# Reshaping a minibinder against a CheW-like domain

The target was a CheW-like domain-containing protein from Pseudomonadota.

Target sequence: MAQASPATRELKCLVLPMSGRALIVPNVAVAEIVTQQDVTQQSNAPDWLLGTGTWRGLEIPLIAFDRLCGERDAAPERTGRFVVMYGLEGEGAPPFYGVRIDALPRTETVDPQKLRPAEGSPHDSPLVAARASVGDRECLVPAFGRLGHELTRHIGRRA

Starting minibinder: SPIKKEVLEFLLKLVERYGMLDKGVKVVADIFGKDPKKVKKVLEEALEKGMSVEEVAKELEKLR

Folding the sequences together gives this model.
């Protein structure tokens, strides 16, 4: 039950509010929170790939992770609030990408032993690696590797 | 644990691609409950030798 010595450590995370459920990610995965990011929409893109935006001189993909989880929303498509994440996959993958959020993130400290693996719920996307209860809200941990691969598939096809 | 492995894999990729070693060391040390100085040595060796996530996790669990 309790962690062995040295004492249980904490993982500093950000809770990213979305439609339906929230994401939770380690703080170190986040490069910046952008409160007003313009979105250049792309034709023939899947619903979850909102388009691209210019961030710090780079063109980065902008995504709606909640749509990957099957949520529907009426959020504006041309501008929005995003969390810029470090891209983790190698060759061909974007070095950064933005995840749309509904409200400003909240900092949380999590015991990693309290994270539960995704258990094959029929409604969980394969892009969800784990779940955690934070207060009254279920938070999702993204499968960072699979997400990076999915982004590369859609970006690489266009390049 | 699969959660520790997933987070470790994420952190190793972050360090490898973006050179954020000191931040990665802190997070890994926190998750594994280990001395950051010893963790840093393991991560430096892992990057130099191209160690797998499984090998790195094994080395980290050996630390006091």
């Amino acid at each position: 039950m309790a962690q062995a010595s040295p004492a249980t450590r904490e993982l500093k995370c950000l809770v990213l509010p979305m439609s339906g459920r929230a994401l939770i990610v380690p703080n170190v995965a986040v490069a910046e929170i952008v409160t007003q990011q313009d979105v250049t929409q792309q034709s023939n893109a899947p619903d979850w790939l909102l388009g691209t935006g210019t961030w710090r001189g780079l063109e980065i993909p902008l995504i709606a992770f909640d749509r990957l989880c099957g949520e529907r929303d009426a959020a504006p498509e041309r501008t929005g609030r995003f969390v810029v994440m470090y891209g983790l996959e190698g060759e061909g993958a974007p070095p950064f990408y933005g995840v749309r959020i509904d409200a400003l993130p909240r900092t949380e400290t999590v015991d990693p032993q309290k994270l539960r693996p995704a258990e094959g719920s029929p409604h969980d996307s394969p892009l969800v690696a784990a779940r955690a209860s934070v207060g009254d809200r279920e938070c999702l941990v993204p499968a960072f590797g699979r997400l990076g691969h999915e982004l590369t598939r859609h970006i690489g096809r266009r390049a | 644990s699969p959660i520790k492995k997933e987070v470790l894999e994420f952190l190793l990729k972050l360090v490898e691609r973006y050179g954020m070693l000191d931040k990665g060391v802190k997070v890994v040390a926190d998750i594994f409950g280990k001395d950051p100085k010893k963790v840093k040595k393991v991560l430096e060796e892992a990057l130099e030798k191209g160690m797998s996530v499984e090998e790195v996790a094994k080395e980290l669990e050996k630390l006091r």

All structures and outcomes here reflect how a predictive model saw the interface, and none was measured in a laboratory.

## Helix 1 and the loop that follows

The first variant carried I3V, near the start of the binder's first helix, where isoleucine rested against target L115, P117 and A130. It ranked level with the starting design, which remained the baseline. Valine reached the same residues, suggesting that the extra carbon of isoleucine was dispensable.

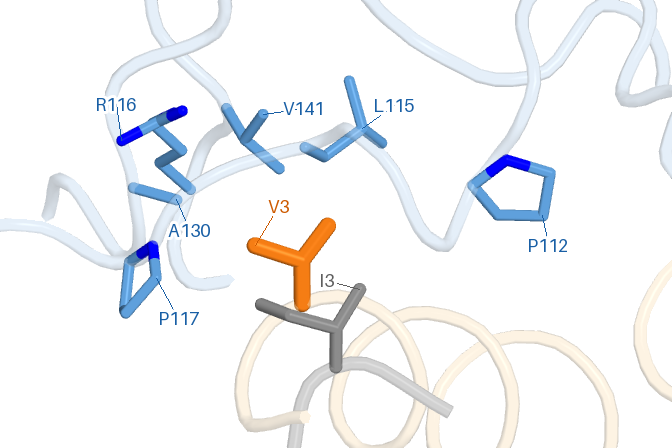
I3V beside target L115, P117 and A130, with the old side chain gray, the new one orange and target residues blue. The close-ups each come from a single predicted structure, whose polar contacts are dashed; the text follows the consensus of the predictions, so the two can differ.

K4M+R17A changed two positions in that helix. Binder K4 only grazed target Q113, while R17 hydrogen-bonded to the backbone of target G87, E89 and A93. The variant ranked worse and could not be placed reliably on the target. Alanine cannot supply those side-chain bonds, a plausible cause, although K4M may have contributed.

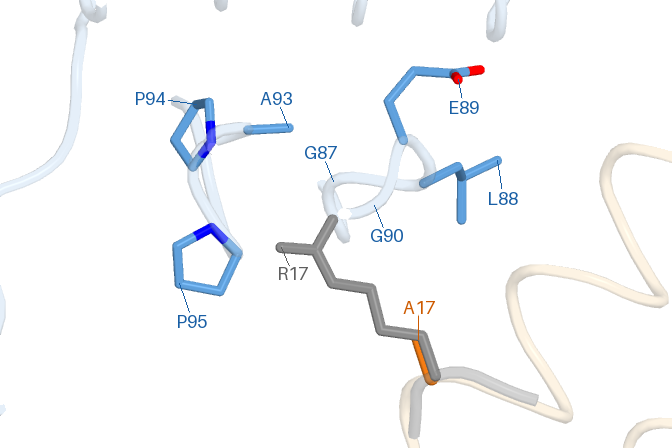
R17A, overlaid on the earlier pose, near target G87, E89 and A93.

L14F enlarged a binder leucine that lay against target V28, Y86 and L88. Predicted affinity was essentially unchanged, and leucine stayed. Phenylalanine contacted only Y86, so the ring apparently found room without fitting the hydrophobic patch any better.

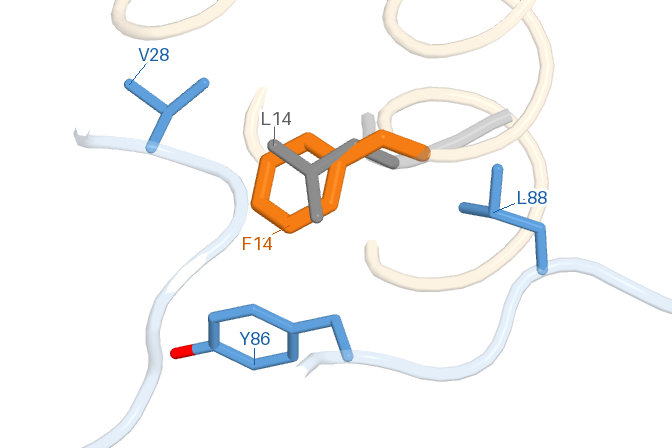
L14F beside target V28, Y86 and L88.

R17E reversed the charge of the binder arginine that bonded to the target's G87–A93 loop. The modelled interaction got weaker, and no dependable pose emerged. Glutamate cannot donate hydrogen bonds to backbone carbonyls, and it may also have been repelled by target E89.

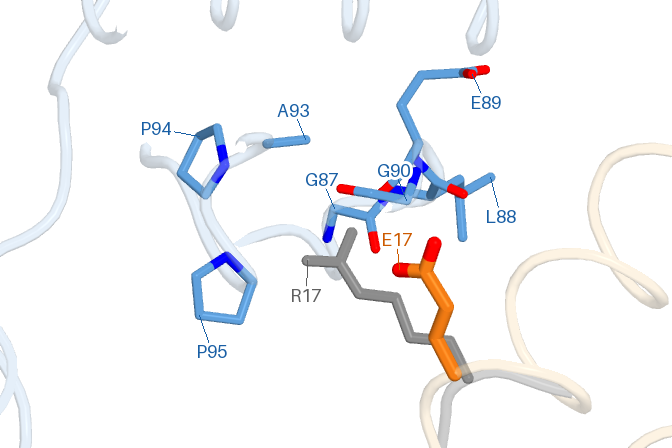
R17E, overlaid on the earlier pose, near target G87, E89 and A93.

In the binder loop after helix 1, M20I replaced a methionine that leaned on target Y86. This substitution was predicted to be harmful, leaving the binder's placement uncertain. Isoleucine is also hydrophobic, but its branch near the backbone may have suited the loop poorly or denied it methionine's reach.

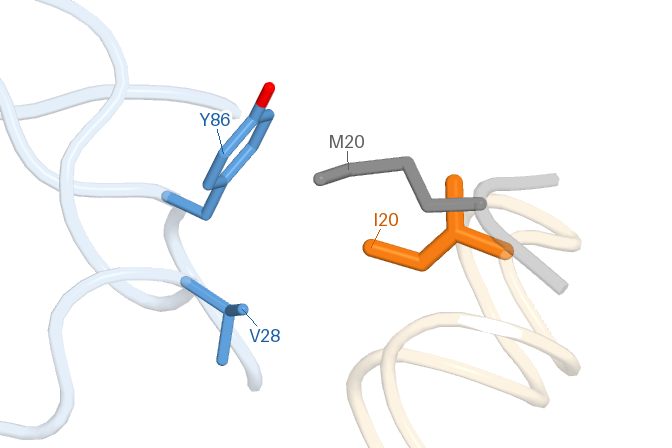
M20I near target V28 and Y86.

R17K+K34R exchanged basic residues at two binder sites: R17, with its bonds to the target backbone, and K34, a loop residue with no lasting target contact. The ranking hardly moved, and neither change was kept. K17 bonded to the backbone of target G87 and E89 and lay against L88, while R34 still had no steady partner. Another long, positive hydrogen-bond donor evidently could stand in for R17.

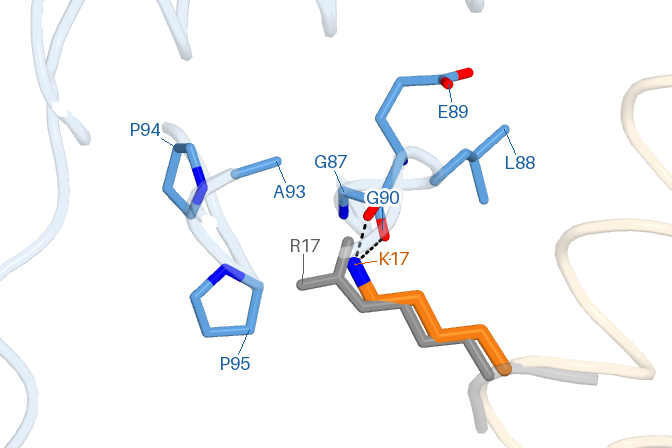
R17K beside target G87, L88 and E89.

## Helix 2 and the contacts along helix 1

V27A trimmed a valine in the binder's second helix that touched target V28. It was predicted to be harmless but no improvement, so the baseline stood. Alanine lost that contact and only brushed target L11, implying that V27 contributed little.

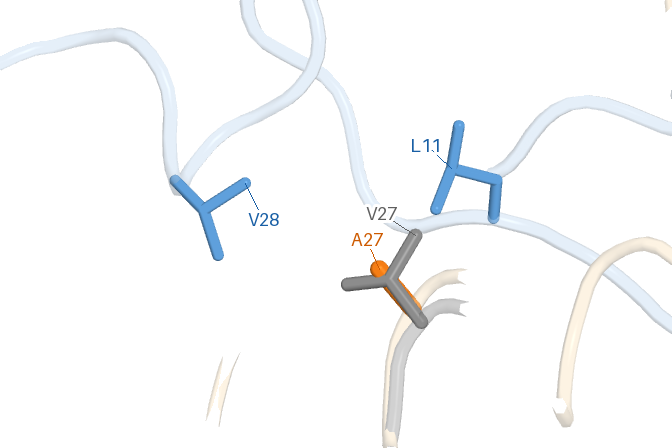
V27A near target L11 and V28.

R17H put a ring in place of the binder arginine that reached the backbone of target G87, E89 and A93. Predicted affinity was lower, with no trustworthy pose. Histidine can donate a hydrogen bond, but it is shorter than arginine or lysine and mostly uncharged, so reach, charge or both probably mattered.

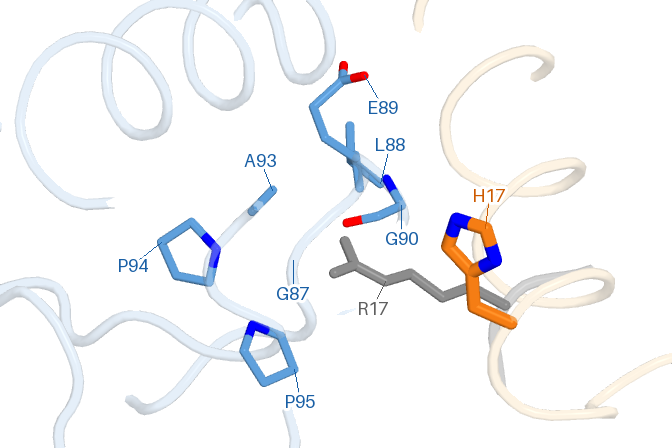
R17H near target G87, E89 and A93.

I31V shortened a helix 2 residue nestled against target L11 and P112. The variant ranked about the same and was set aside. Valine held on to P112 but lost L11, a contact that seemed to count for little with isoleucine.

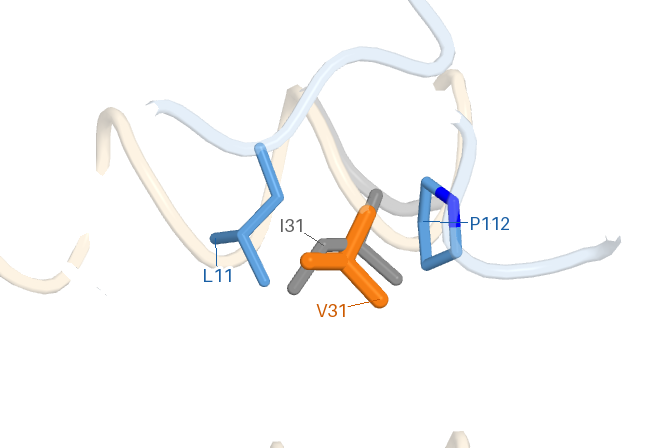
I31V beside target L11 and P112.

I3M offered a flexible chain where binder I3 met target L115, P117 and A130. The modelled interaction was neither stronger nor weaker. Methionine kept L115 and A130 and let go of P117, which suggested a forgiving site.

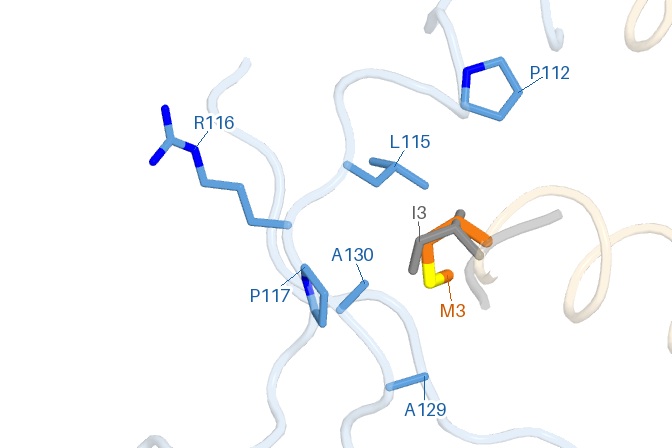
I3M near target L115, P117 and A130.

I3F brought an aromatic ring to the same isoleucine's place among target L115, P117 and A130. Again the ranking held steady, and I3 stayed. Phenylalanine touched L115 and V141, apparently trading one set of hydrophobic neighbors for another without net gain.

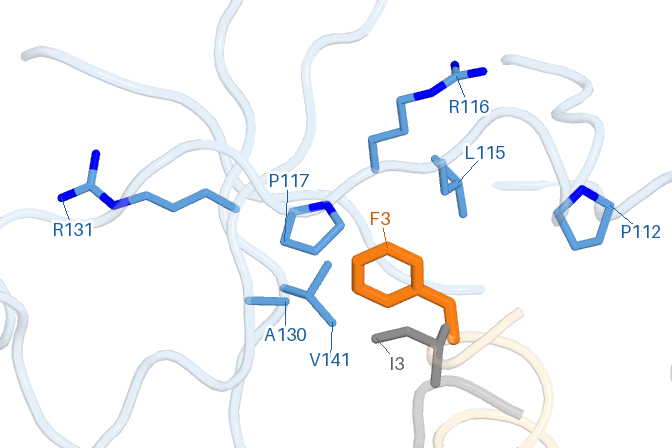
I3F near target L115, P117, A130 and V141.

L14M+D30Y altered both helices. Binder L14 sat on target V28, Y86 and L88, whereas D30 made only glancing contact with target R9 and E10. The modelled interface deteriorated, and the pose became uncertain. Methionine may have fitted less snugly, or tyrosine may have crowded the target, but neither was tested alone.

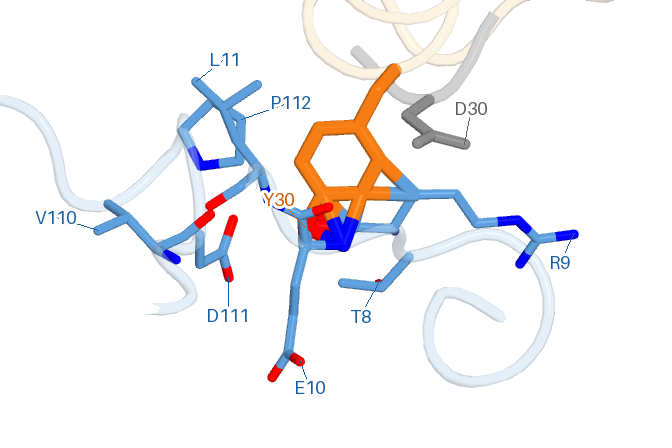
D30Y near target R9, E10 and L11.

I31F added bulk where the binder's isoleucine met target L11 and P112. This variant ranked better and became the baseline. F31 kept both contacts, and its backbone hydrogen-bonded to that of target E10; elsewhere, binder E6 gained a bond to the backbone of target F144. As valine had made no difference here, the larger ring probably helped by seating helix 2 more favorably.

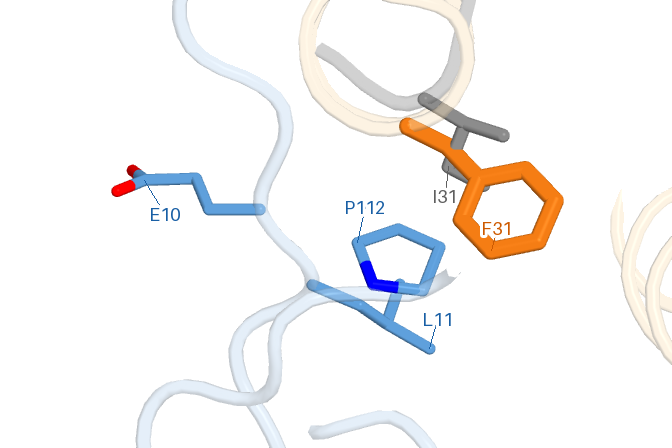
I31F beside target E10, L11 and P112.

## The hydrophobic face of helix 1

On that baseline, F10M replaced a binder ring surrounded by target P26, A29, L88 and F144. Predicted affinity was higher, and the substitution was carried forward. Methionine retained P26, L88 and F144, while A29 now met binder L14. A slimmer, nonaromatic side chain may have let the helix settle more comfortably.

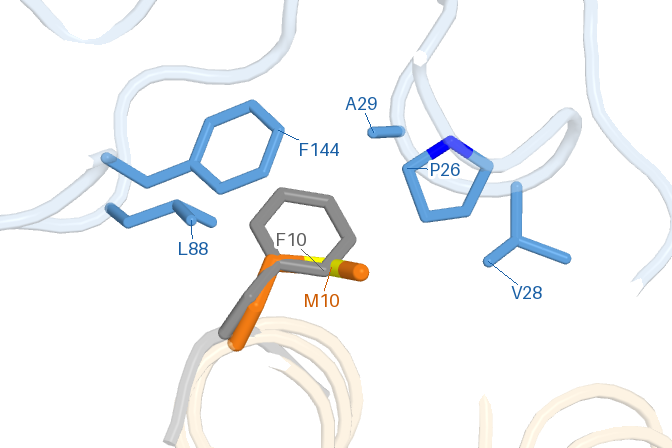
F10M among target P26, A29, L88 and F144.

I3V was then tried with F31 and M10 in place, where binder I3 contacted target L115, R116, P117 and A130. The modelled interface improved, so V3 joined the baseline. Valine touched only L115 and A130, and these contacts did not explain the gain. The same substitution had been neutral earlier, so its value appeared to depend on the rest of the binder.

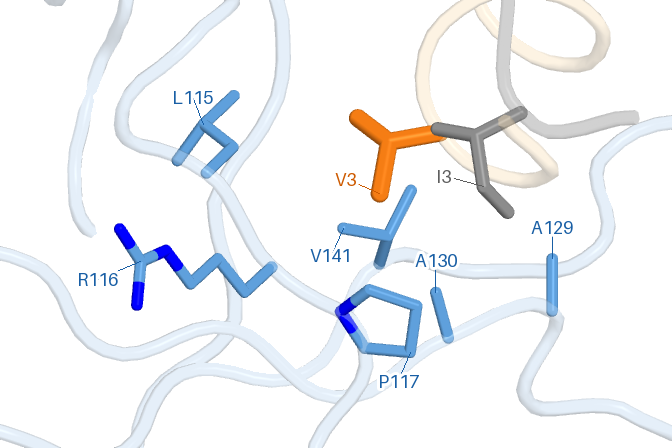
I3V near target L115, R116, P117 and A130.

Y18H changed a binder tyrosine that lay against target Y86 and G87 and hydrogen-bonded to the backbone of G87 and P95. It made no clear difference to the ranking, and tyrosine was retained. Histidine kept the G87 bond and touched target Y86, P95 and F96, so a smaller polar ring seemed able to do similar work.

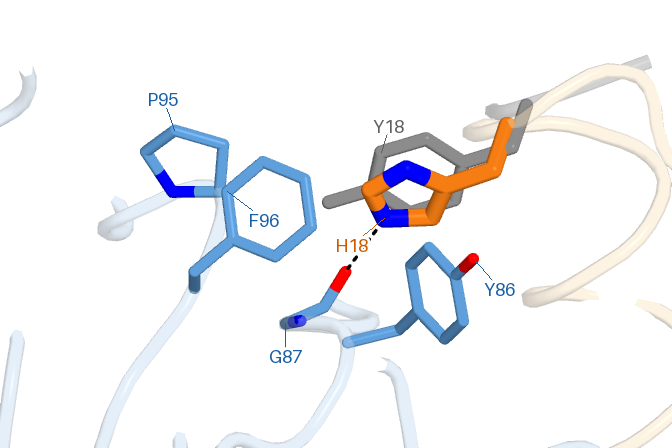
Y18H beside target Y86, G87, P95 and F96.

M10L put a branched chain where the binder's methionine met target P26, L88 and F144. Predicted affinity stayed comparable, leaving M10 in the baseline. Leucine made the same contacts and added A29. The site thus appeared to favor a medium-sized nonaromatic chain, with no special need for sulfur.

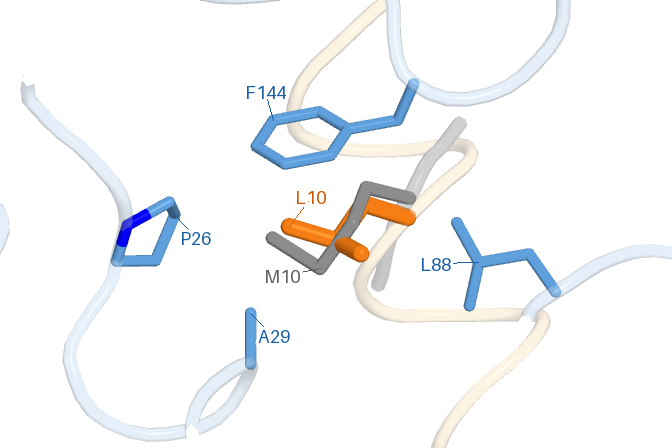
M10L among target P26, A29, L88 and F144.

## The edges of the interface

D30G removed a binder side chain that by now lay against target E10, placing like charges together, while the two backbones shared a hydrogen bond. The substitution was predicted to be neutral and was not adopted. Glycine preserved that bond, but binder F32 lost its backbone bond to target R9, and binder K23 lost touch with target V28. Any relief from repulsion may have been offset by these losses.

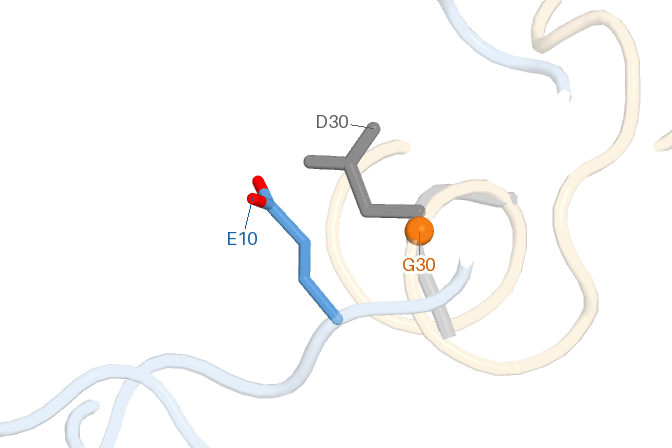
D30G beside target E10.

P2K+V7I changed two lightly engaged residues of helix 1: binder P2 skimmed target P117, and V7 skimmed target L11. The modelled interaction got stronger, and both were kept. K2 formed a salt bridge with target E119, while I7 came into faint contact with target L11, L115 and V141. The charge pair was the more visible explanation, but neither substitution was isolated.

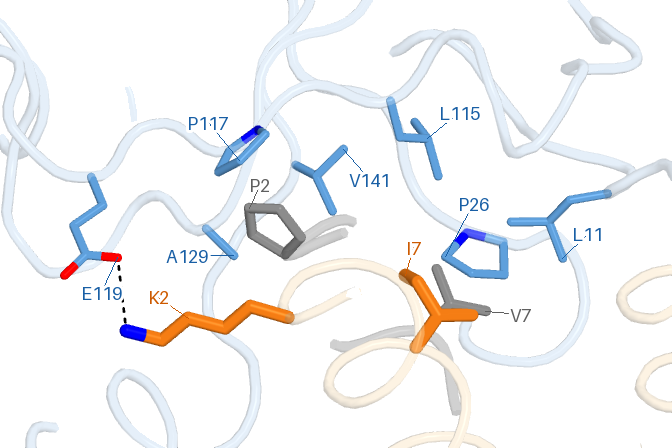
P2K+V7I near target L11, L115, E119 and V141.

## What the target wants from a binder

The best design carried P2K+I3V+V7I+F10M+I31F and ranked far better than the start, with a confidently predicted interface.

Final sequence: SKVKKEILEMLLKLVERYGMLDKGVKVVADFFGKDPKKVKKVLEEALEKGMSVEEVAKELEKLR

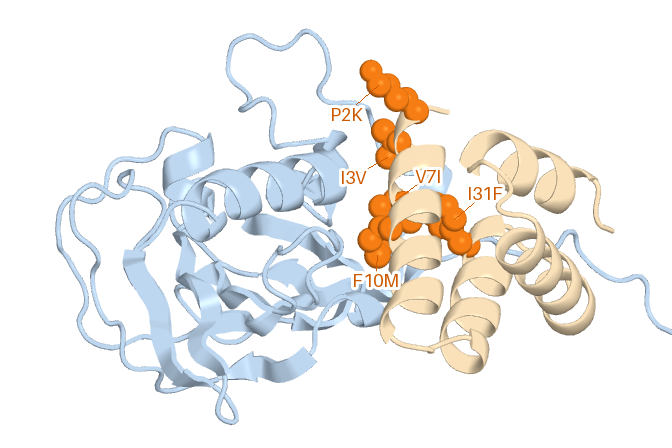
The final complex, with the target pale blue, the binder pale orange and side chains that differ from the start as orange spheres.

The predictions favored a hydrophobic face on helix 1: valine at binder position 3 against target L115 and A130, methionine or leucine at 10 against target P26, L88 and F144, and leucine or phenylalanine at 14 by target Y86. On helix 2, they preferred phenylalanine at 31 against target L11 and P112, while positions 27 and 30 tolerated smaller residues.

Around the target's Y86–P95 stretch, they favored a polar ring at binder position 18, methionine at 20, and arginine or lysine at 17, although R17 was not among the final model's steady contacts. Binder lysines at 2 and 13 paired with target E119 and E89, but their individual worth went untested.

The predictions argued against glutamate or histidine at binder position 17 and isoleucine at 20, as well as the pairs K4M+R17A and L14M+D30Y. They also favored retesting neutral substitutions after the interface had changed, since I3V was predicted to help only once F31 and M10 were present.